# A minibinder against a transglycosylase SLT domain

Midway along one face of the target sat a lysine whose long side chain served as a resting place for two isoleucines and a phenylalanine of the starting binder. The target was a transglycosylase SLT domain-containing protein from the PVC group of bacteria, and the binder was a 64-residue chain with two helices. All structures and binding effects described here were predicted by a model, and none was measured in an experiment.

Target sequence: MKQYKGYLEKYSALYRLDWLALAAQAYQESRFDHSLKSPAGAIGIMQLLPQTAAGSPIFISDIRSPENNIRAGAKYMAYLQESCFNDVDLPPEIRWDFTLAAYNMDPGRFAQLRTKARSMGMDPNKWFDNMEFVALKHVGMEPVRYVGNINKYYIAYRMAIDNLQREQEGIDHMRQAITNKP

Starting binder: MRYIRITEVEVKIAQLPFRYFENDDDDDDDDEEELEEAHKLLDKLFEKRYKEKFEKFEKKEKKK

Here is the predicted structure of the unmutated complex.
Amino acid sequence: MKQYKGYLEKYSALYRLDWLALAAQAYQESRFDHSLKSPAGAIGIMQLLPQTAAGSPIFISDIRSPENNIRAGAKYMAYLQESCFNDVDLPPEIRWDFTLAAYNMDPGRFAQLRTKARSMGMDPNKWFDNMEFVALKHVGMEPVRYVGNINKYYIAYRMAIDNLQREQEGIDHMRQAITNKP
Amino acid sequence: MRYIRITEVEVKIAQLPFRYFENDDDDDDDDEEELEEAHKLLDKLFEKRYKEKFEKFEKKEKKK
Repeated sequence: MKQYKGYLEKYSALYRLDWLALAAQAYQESRFDHSLKSPAGAIGIMQLLPQTAAGSPIFISDIRSPENNIRAGAKYMAYLQESCFNDVDLPPEIRWDFTLAAYNMDPGRFAQLRTKARSMGMDPNKWFDNMEFVALKHVGMEPVRYVGNINKYYIAYRMAIDNLQREQEGIDHMRQAITNKP
Repeated sequence: MRYIRITEVEVKIAQLPFRYFENDDDDDDDDEEELEEAHKLLDKLFEKRYKEKFEKFEKKEKKK
């Protein structure tokens, strides 16, 4: 498990992603279990199809390697985030939600769903309470869980990191106060 | 800013797998059981919230 953390950090940095967001996604996909293989043939920590990883524009063939699996997942997320949804100027958090949805169901299918939003009285440029319901109606609970759960895990992970920083700052202030006493 | 509903209890449960990332001590099989039970509980709590949200949406659709 510790080597996976290093890969998540490394490839998030390489592809300009938030590593806690990628970690949250990896947990939802596999619970950090690289031995996982889905009935559809998705493999490993990031649950990638080999043909998706090996194809354009990812070009990473050996995703049975944990490092290459994480590298390919991060590269695919970065590609989706940069190449999709450029018809509007989306806030970064909404762009990330849409990128997760596209990763889960594929970008073509998600683009098709966005064309149905207005007829349901939903905003095609928002996920929560909008595209979330479009996906629920036309696909089912899977994309709803996927995007929703990952966002919740991300909040929990961010809070864990922030709490550790506050604890360390409190210790440092106490040590500084003790050291500086006349 | 988006609204994400998560309770403090859910945050603490959801943090468990991440905390094992931070721990260098790879000691023991009890952690796997704890993680499995925490995941099941978290799954149940999240599903309840999705169900409540979905029921509200279906109710609005019937009134149009």

That lysine was the target's K152. Each round mutated the working design, meaning the best binder so far, and was judged against it.

## Around the target's F128, K152 and F133

Round 1 tested Y3G, and the model suggested that it hindered recognition of the target. Y3, in the binder's opening loop, had no steady contact, and glycine only grazed the target's F128. The binder shifted, and its V11 and Q15 lost their hold around the target's A156. Glycine makes a backbone more flexible, which may have unsettled the loop. The mutation was dropped.

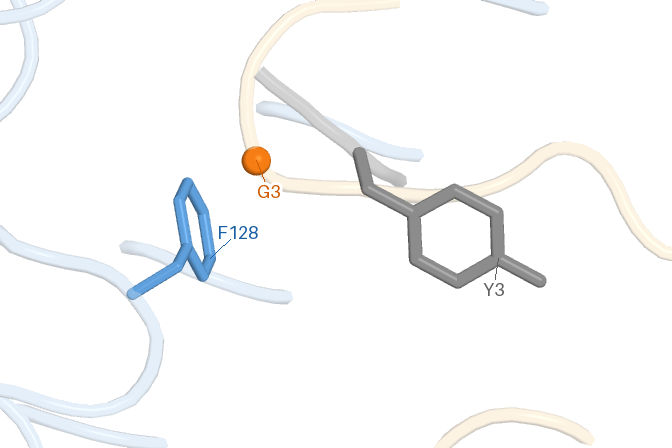
Y3G beside the target's F128, with the old side chain in gray, the new one in orange and target residues in blue. Each close-up shows one of several predicted models, with close polar atoms joined by dashes; some don't hold up in repeat predictions, and the text doesn't count them.

In round 2, with R49Y in place, predicted binding rose. On the binder's second helix, R49 had barely reached the target's K152, whereas tyrosine packed against it. An aromatic ring can lie along a lysine's hydrocarbon stem without bringing a second positive charge, which probably helped. The binder's R5 also gained a backbone hydrogen bond to K152. R49Y joined the working design.

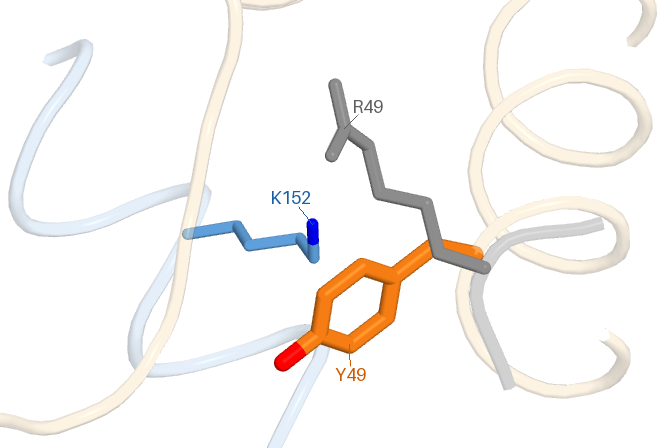
R49Y with the target's K152.

Round 3 combined D25Q and K53A, which produced much looser predicted binding than the working design. The binder's loop residue D25 had only brushed the target's K2, and glutamine made no steady contact. K53, on the second helix, had formed salt bridges with the target's D129 and E132, while alanine kept only the packing on F133. The lost charge pairs were the likelier cause, though the two mutations were not separated. Neither was kept.

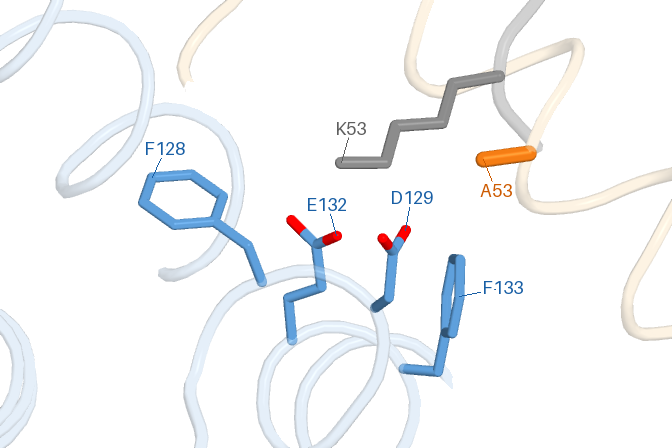
K53A with the target's F128, D129, E132 and F133.

## The aromatic residues of the two binder helices

Round 4 paired F21Q with F46L and was worth a look because it impaired predicted binding. On the first helix, F21 had packed against the target's Y4, K5, L8 and F32, and polar glutamine held none of them. On the second, leucine kept F46's contacts with the target's N149 and K152 but lost Y153. The binder also shifted. Leaving a largely hydrophobic patch uncovered seemed costly, but either mutation could have contributed, and both were discarded.

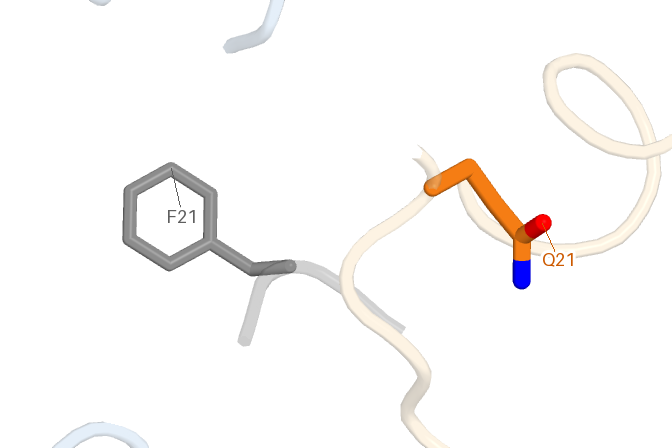
F21Q, with the old binder laid onto the new pose and no target residue close enough to be drawn.

For Y50I with F57S in round 5, the model expected binding to fall sharply. Both sat on the second helix. Y50 had packed on the target's M141, V144 and R145 and hydrogen-bonded to N149, while F57 had covered M122 and F133. The model could not place the mutant with confidence, so its contacts were unknown. Removing two rings plausibly cost too much packing, and the pair was set aside.

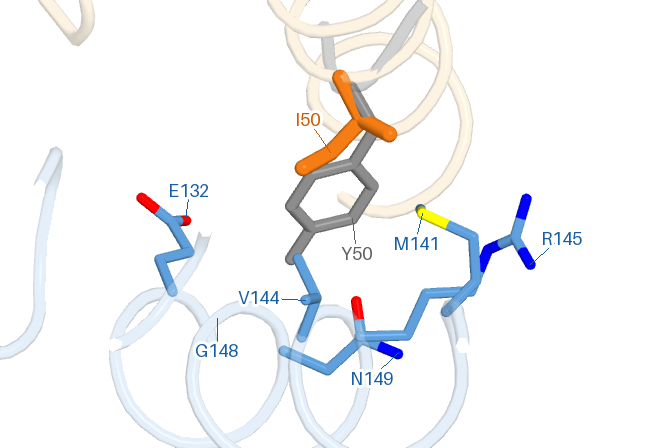
Y50I with the target's E132, M141, V144, R145, G148 and N149.

Round 6 brought Y20S, which lowered predicted binding greatly. Y20, on the first helix, had rested on the target's M1, and serine merely brushed K2. Farther away, the binder's E10 lost its salt bridge to K152, and V11 left A156. So small a local contact hardly explained the result; serine, a poor helix former, may have weakened the binder's own structure. Y20 stayed.

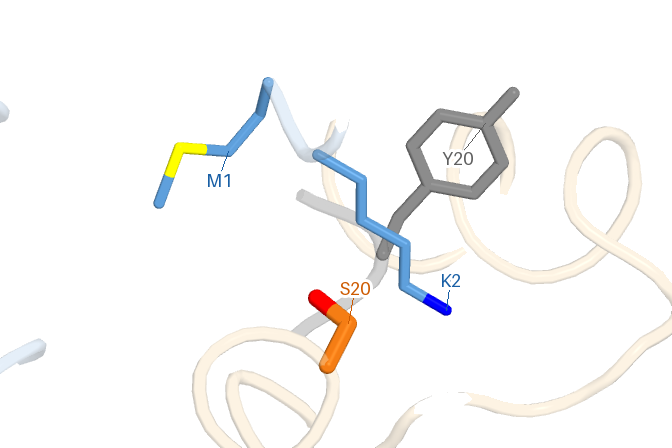
Y20S with the target's M1 and K2.

## The binder's loops and the target's Y27 and R31

Round 7 tested I6D with D24E, and the model suggested that they severely hindered recognition. In the opening loop, I6 had packed on the target's K152 and I155, while D24, between the helices, had touched K2. Neither replacement made a steady contact, and the binder shifted, pulling its I4 off the target's F128, G148 and K152. Aspartate probably suited that greasy surface poorly despite the nearby lysine, although D24E may have shared the blame. Both were dropped.

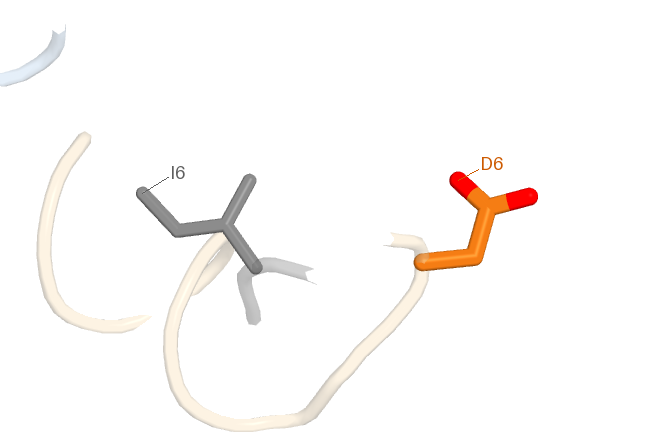
I6D, with the old binder overlaid on the new pose and no target residue near enough to show.

In round 8, with H39K in place, predicted binding stayed about level. H39, on the second helix, had hydrogen-bonded to the target's Y27 and packed on Y27 and R31. Lysine kept only the R31 packing and put like charges close together. New contacts from the binder's A14 and L42 to the target's Y153 may have compensated. The working design kept H39.

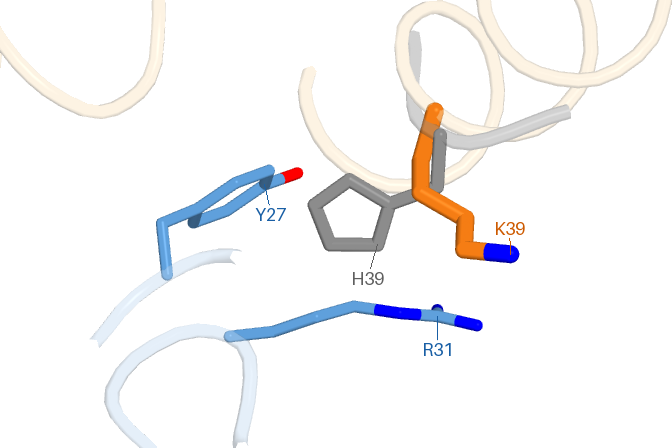
H39K with the target's Y27 and R31.

## Along the second binder helix

Round 9 combined F46M and K60W, which produced tighter predicted binding than the working design. Methionine kept F46's packing on the target's N149 and K152 but gave up Y153, which the binder's L42 picked up. K60 had made no steady contact, whereas tryptophan lay against the target's M120 and M122. A broad ring suits methionine's flexible, nonpolar side chain, but neither mutation was tested alone, so the credit stayed with the pair. Both were carried forward.

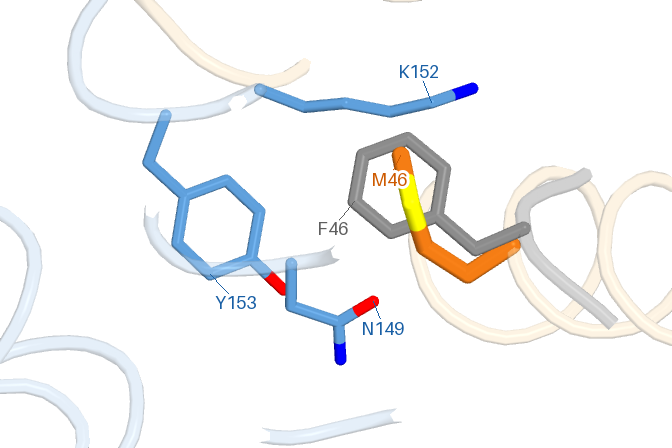
F46M with the target's N149, K152 and Y153.

Round 10, Q15N with K53E, deserved attention because it badly impaired predicted binding. On the first helix, Q15 had hydrogen-bonded to the backbone of the target's A156 and packed on A156 and A160. Asparagine, one carbon shorter, lost all of this. Glutamate at binder position 53 faced the target's D129 and E132 with like charge, and the binder shifted. As in round 3, the result fitted a need for positive charge there, again with a second mutation clouding it. Neither was retained.

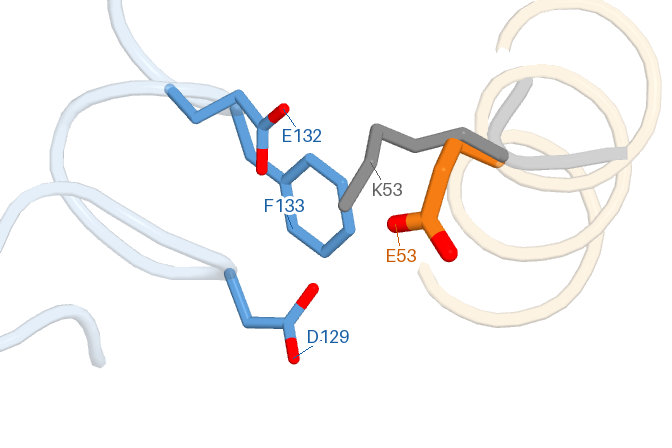
K53E with the target's D129, E132 and F133.

For F54K in round 11, the model expected binding to fall. The binder's F54 had only lightly touched the target's L136, and lysine found no steady partner. The binder shifted, losing the contacts of its R5 and I6 with K152. The slim local contact explained little, though a charged group may have been unwelcome beside leucine. F54 remained.

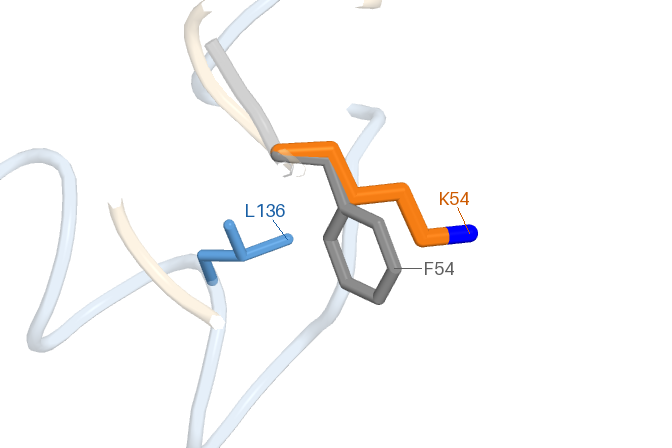
F54K with the target's L136.

Round 12 tried Y50I alone, and here it lowered predicted binding sharply. Isoleucine still packed on the target's M141, V144 and R145, but lost contact with N149 and the hydrogen bonds to its side chain and to the backbone of R145 and N149. Hydrophobic packing was apparently not enough without tyrosine's reach and hydroxyl group. The mutation was discarded.

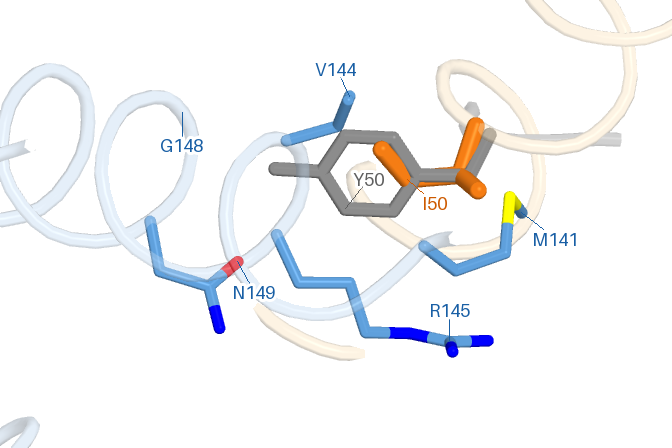
Y50I with the target's M141, V144, R145, G148 and N149.

## Near the target's amino-terminal region

Round 13 tested Y20L, and the model suggested that it left recognition essentially unchanged. By then the binder's Y20 had no steady target contact, and neither did leucine. Taken with Y20S, this suggested that the position needed bulk or helix support more than a particular contact. The working design kept Y20.

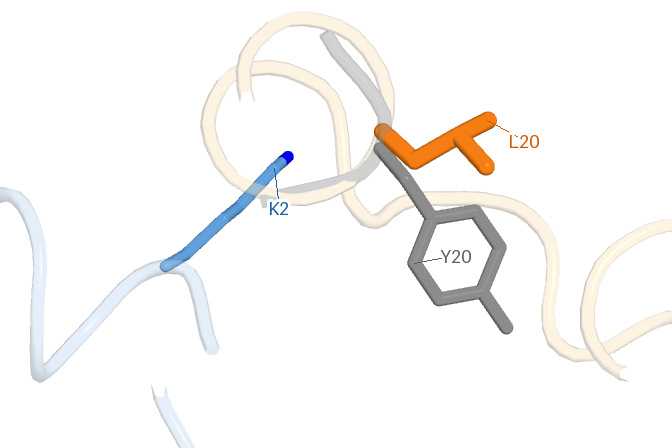
Y20L with the target's K2.

In round 14, with H39W in place, predicted binding fell. Tryptophan still packed on the target's Y27 and R31 but lost the hydrogen bond to Y27. Lysine had lost that bond at no clear cost, so bulk was the better explanation. Consistent with crowding, the binder's L42 left Y27 and its D43 lost a salt bridge to R31. H39 stayed.

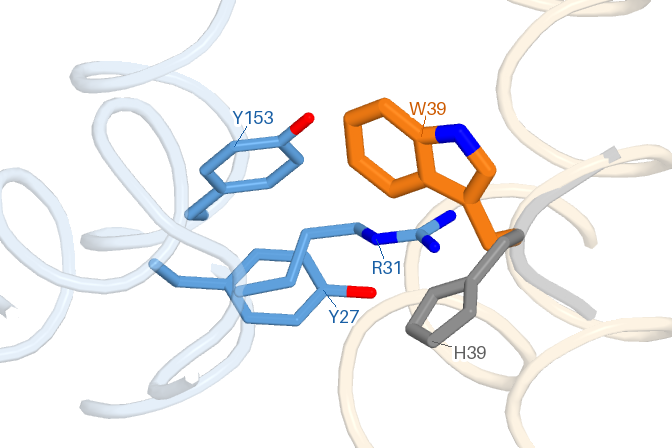
H39W with the target's Y27, R31 and Y153.

Round 15 made E22L, which produced tighter predicted binding than the working design. On the first helix, E22 had packed on the target's K5 and formed a salt bridge with it, and leucine kept only the packing. The contacts did not explain the gain, though exposed salt bridges are often worth little and leucine favors helices. E22L was kept.

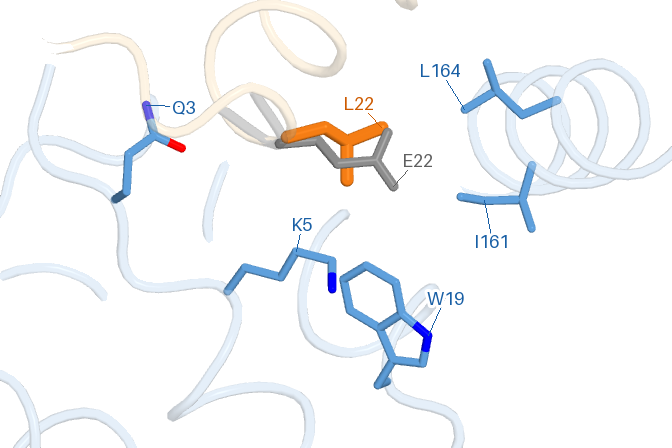
E22L with the target's Q3, K5, W19, I161 and L164.

## What the target wants

The best design overall carried E22L, F46M, R49Y and K60W. It was predicted to bind far better than the starting binder, with a confidently modelled interface.

Final binder: MRYIRITEVEVKIAQLPFRYFLNDDDDDDDDEEELEEAHKLLDKLMEKYYKEKFEKFEKWEKKK

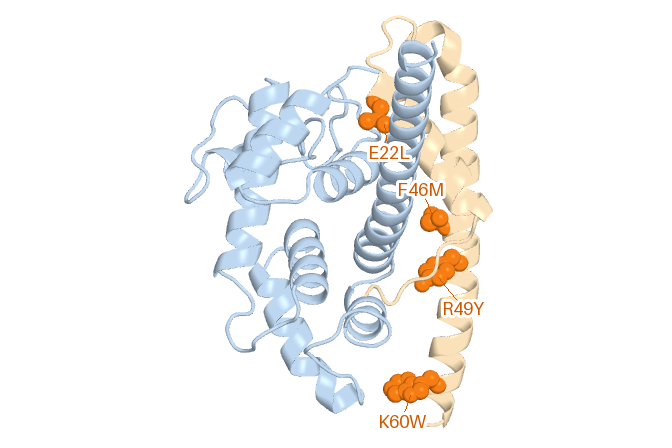
The final complex, with the target in pale blue, the binder in pale orange and the side chains that differ from the start as orange spheres.

The predictions favored surrounding the target's K152 with nonpolar side chains, supplied by the binder's I4, I6, M46 and Y49, with E10 pairing its charge. They favored tyrosine at binder position 50, both packing and hydrogen-bonding around the target's N149. Paired mutations pointed less firmly to lysine at 53 for the target's D129 and E132, glutamine at 15 for the A156 backbone, a ring at 21 for the patch around L8, and rings at 57 and 60 for the one around M122. Leucine at 22 was preferred to glutamate. The binder's F18, lying against the target's W19, L20 and Y157, was never tested.

The predictions argued against glycine at binder position 3, serine at 20, tryptophan at 39, isoleucine at 50 and lysine at 54, and more tentatively against acidic residues at 6 and 53. Several of these replaced residues that scarcely touched the target, so a sparse set of contacts did not make a position safe to change.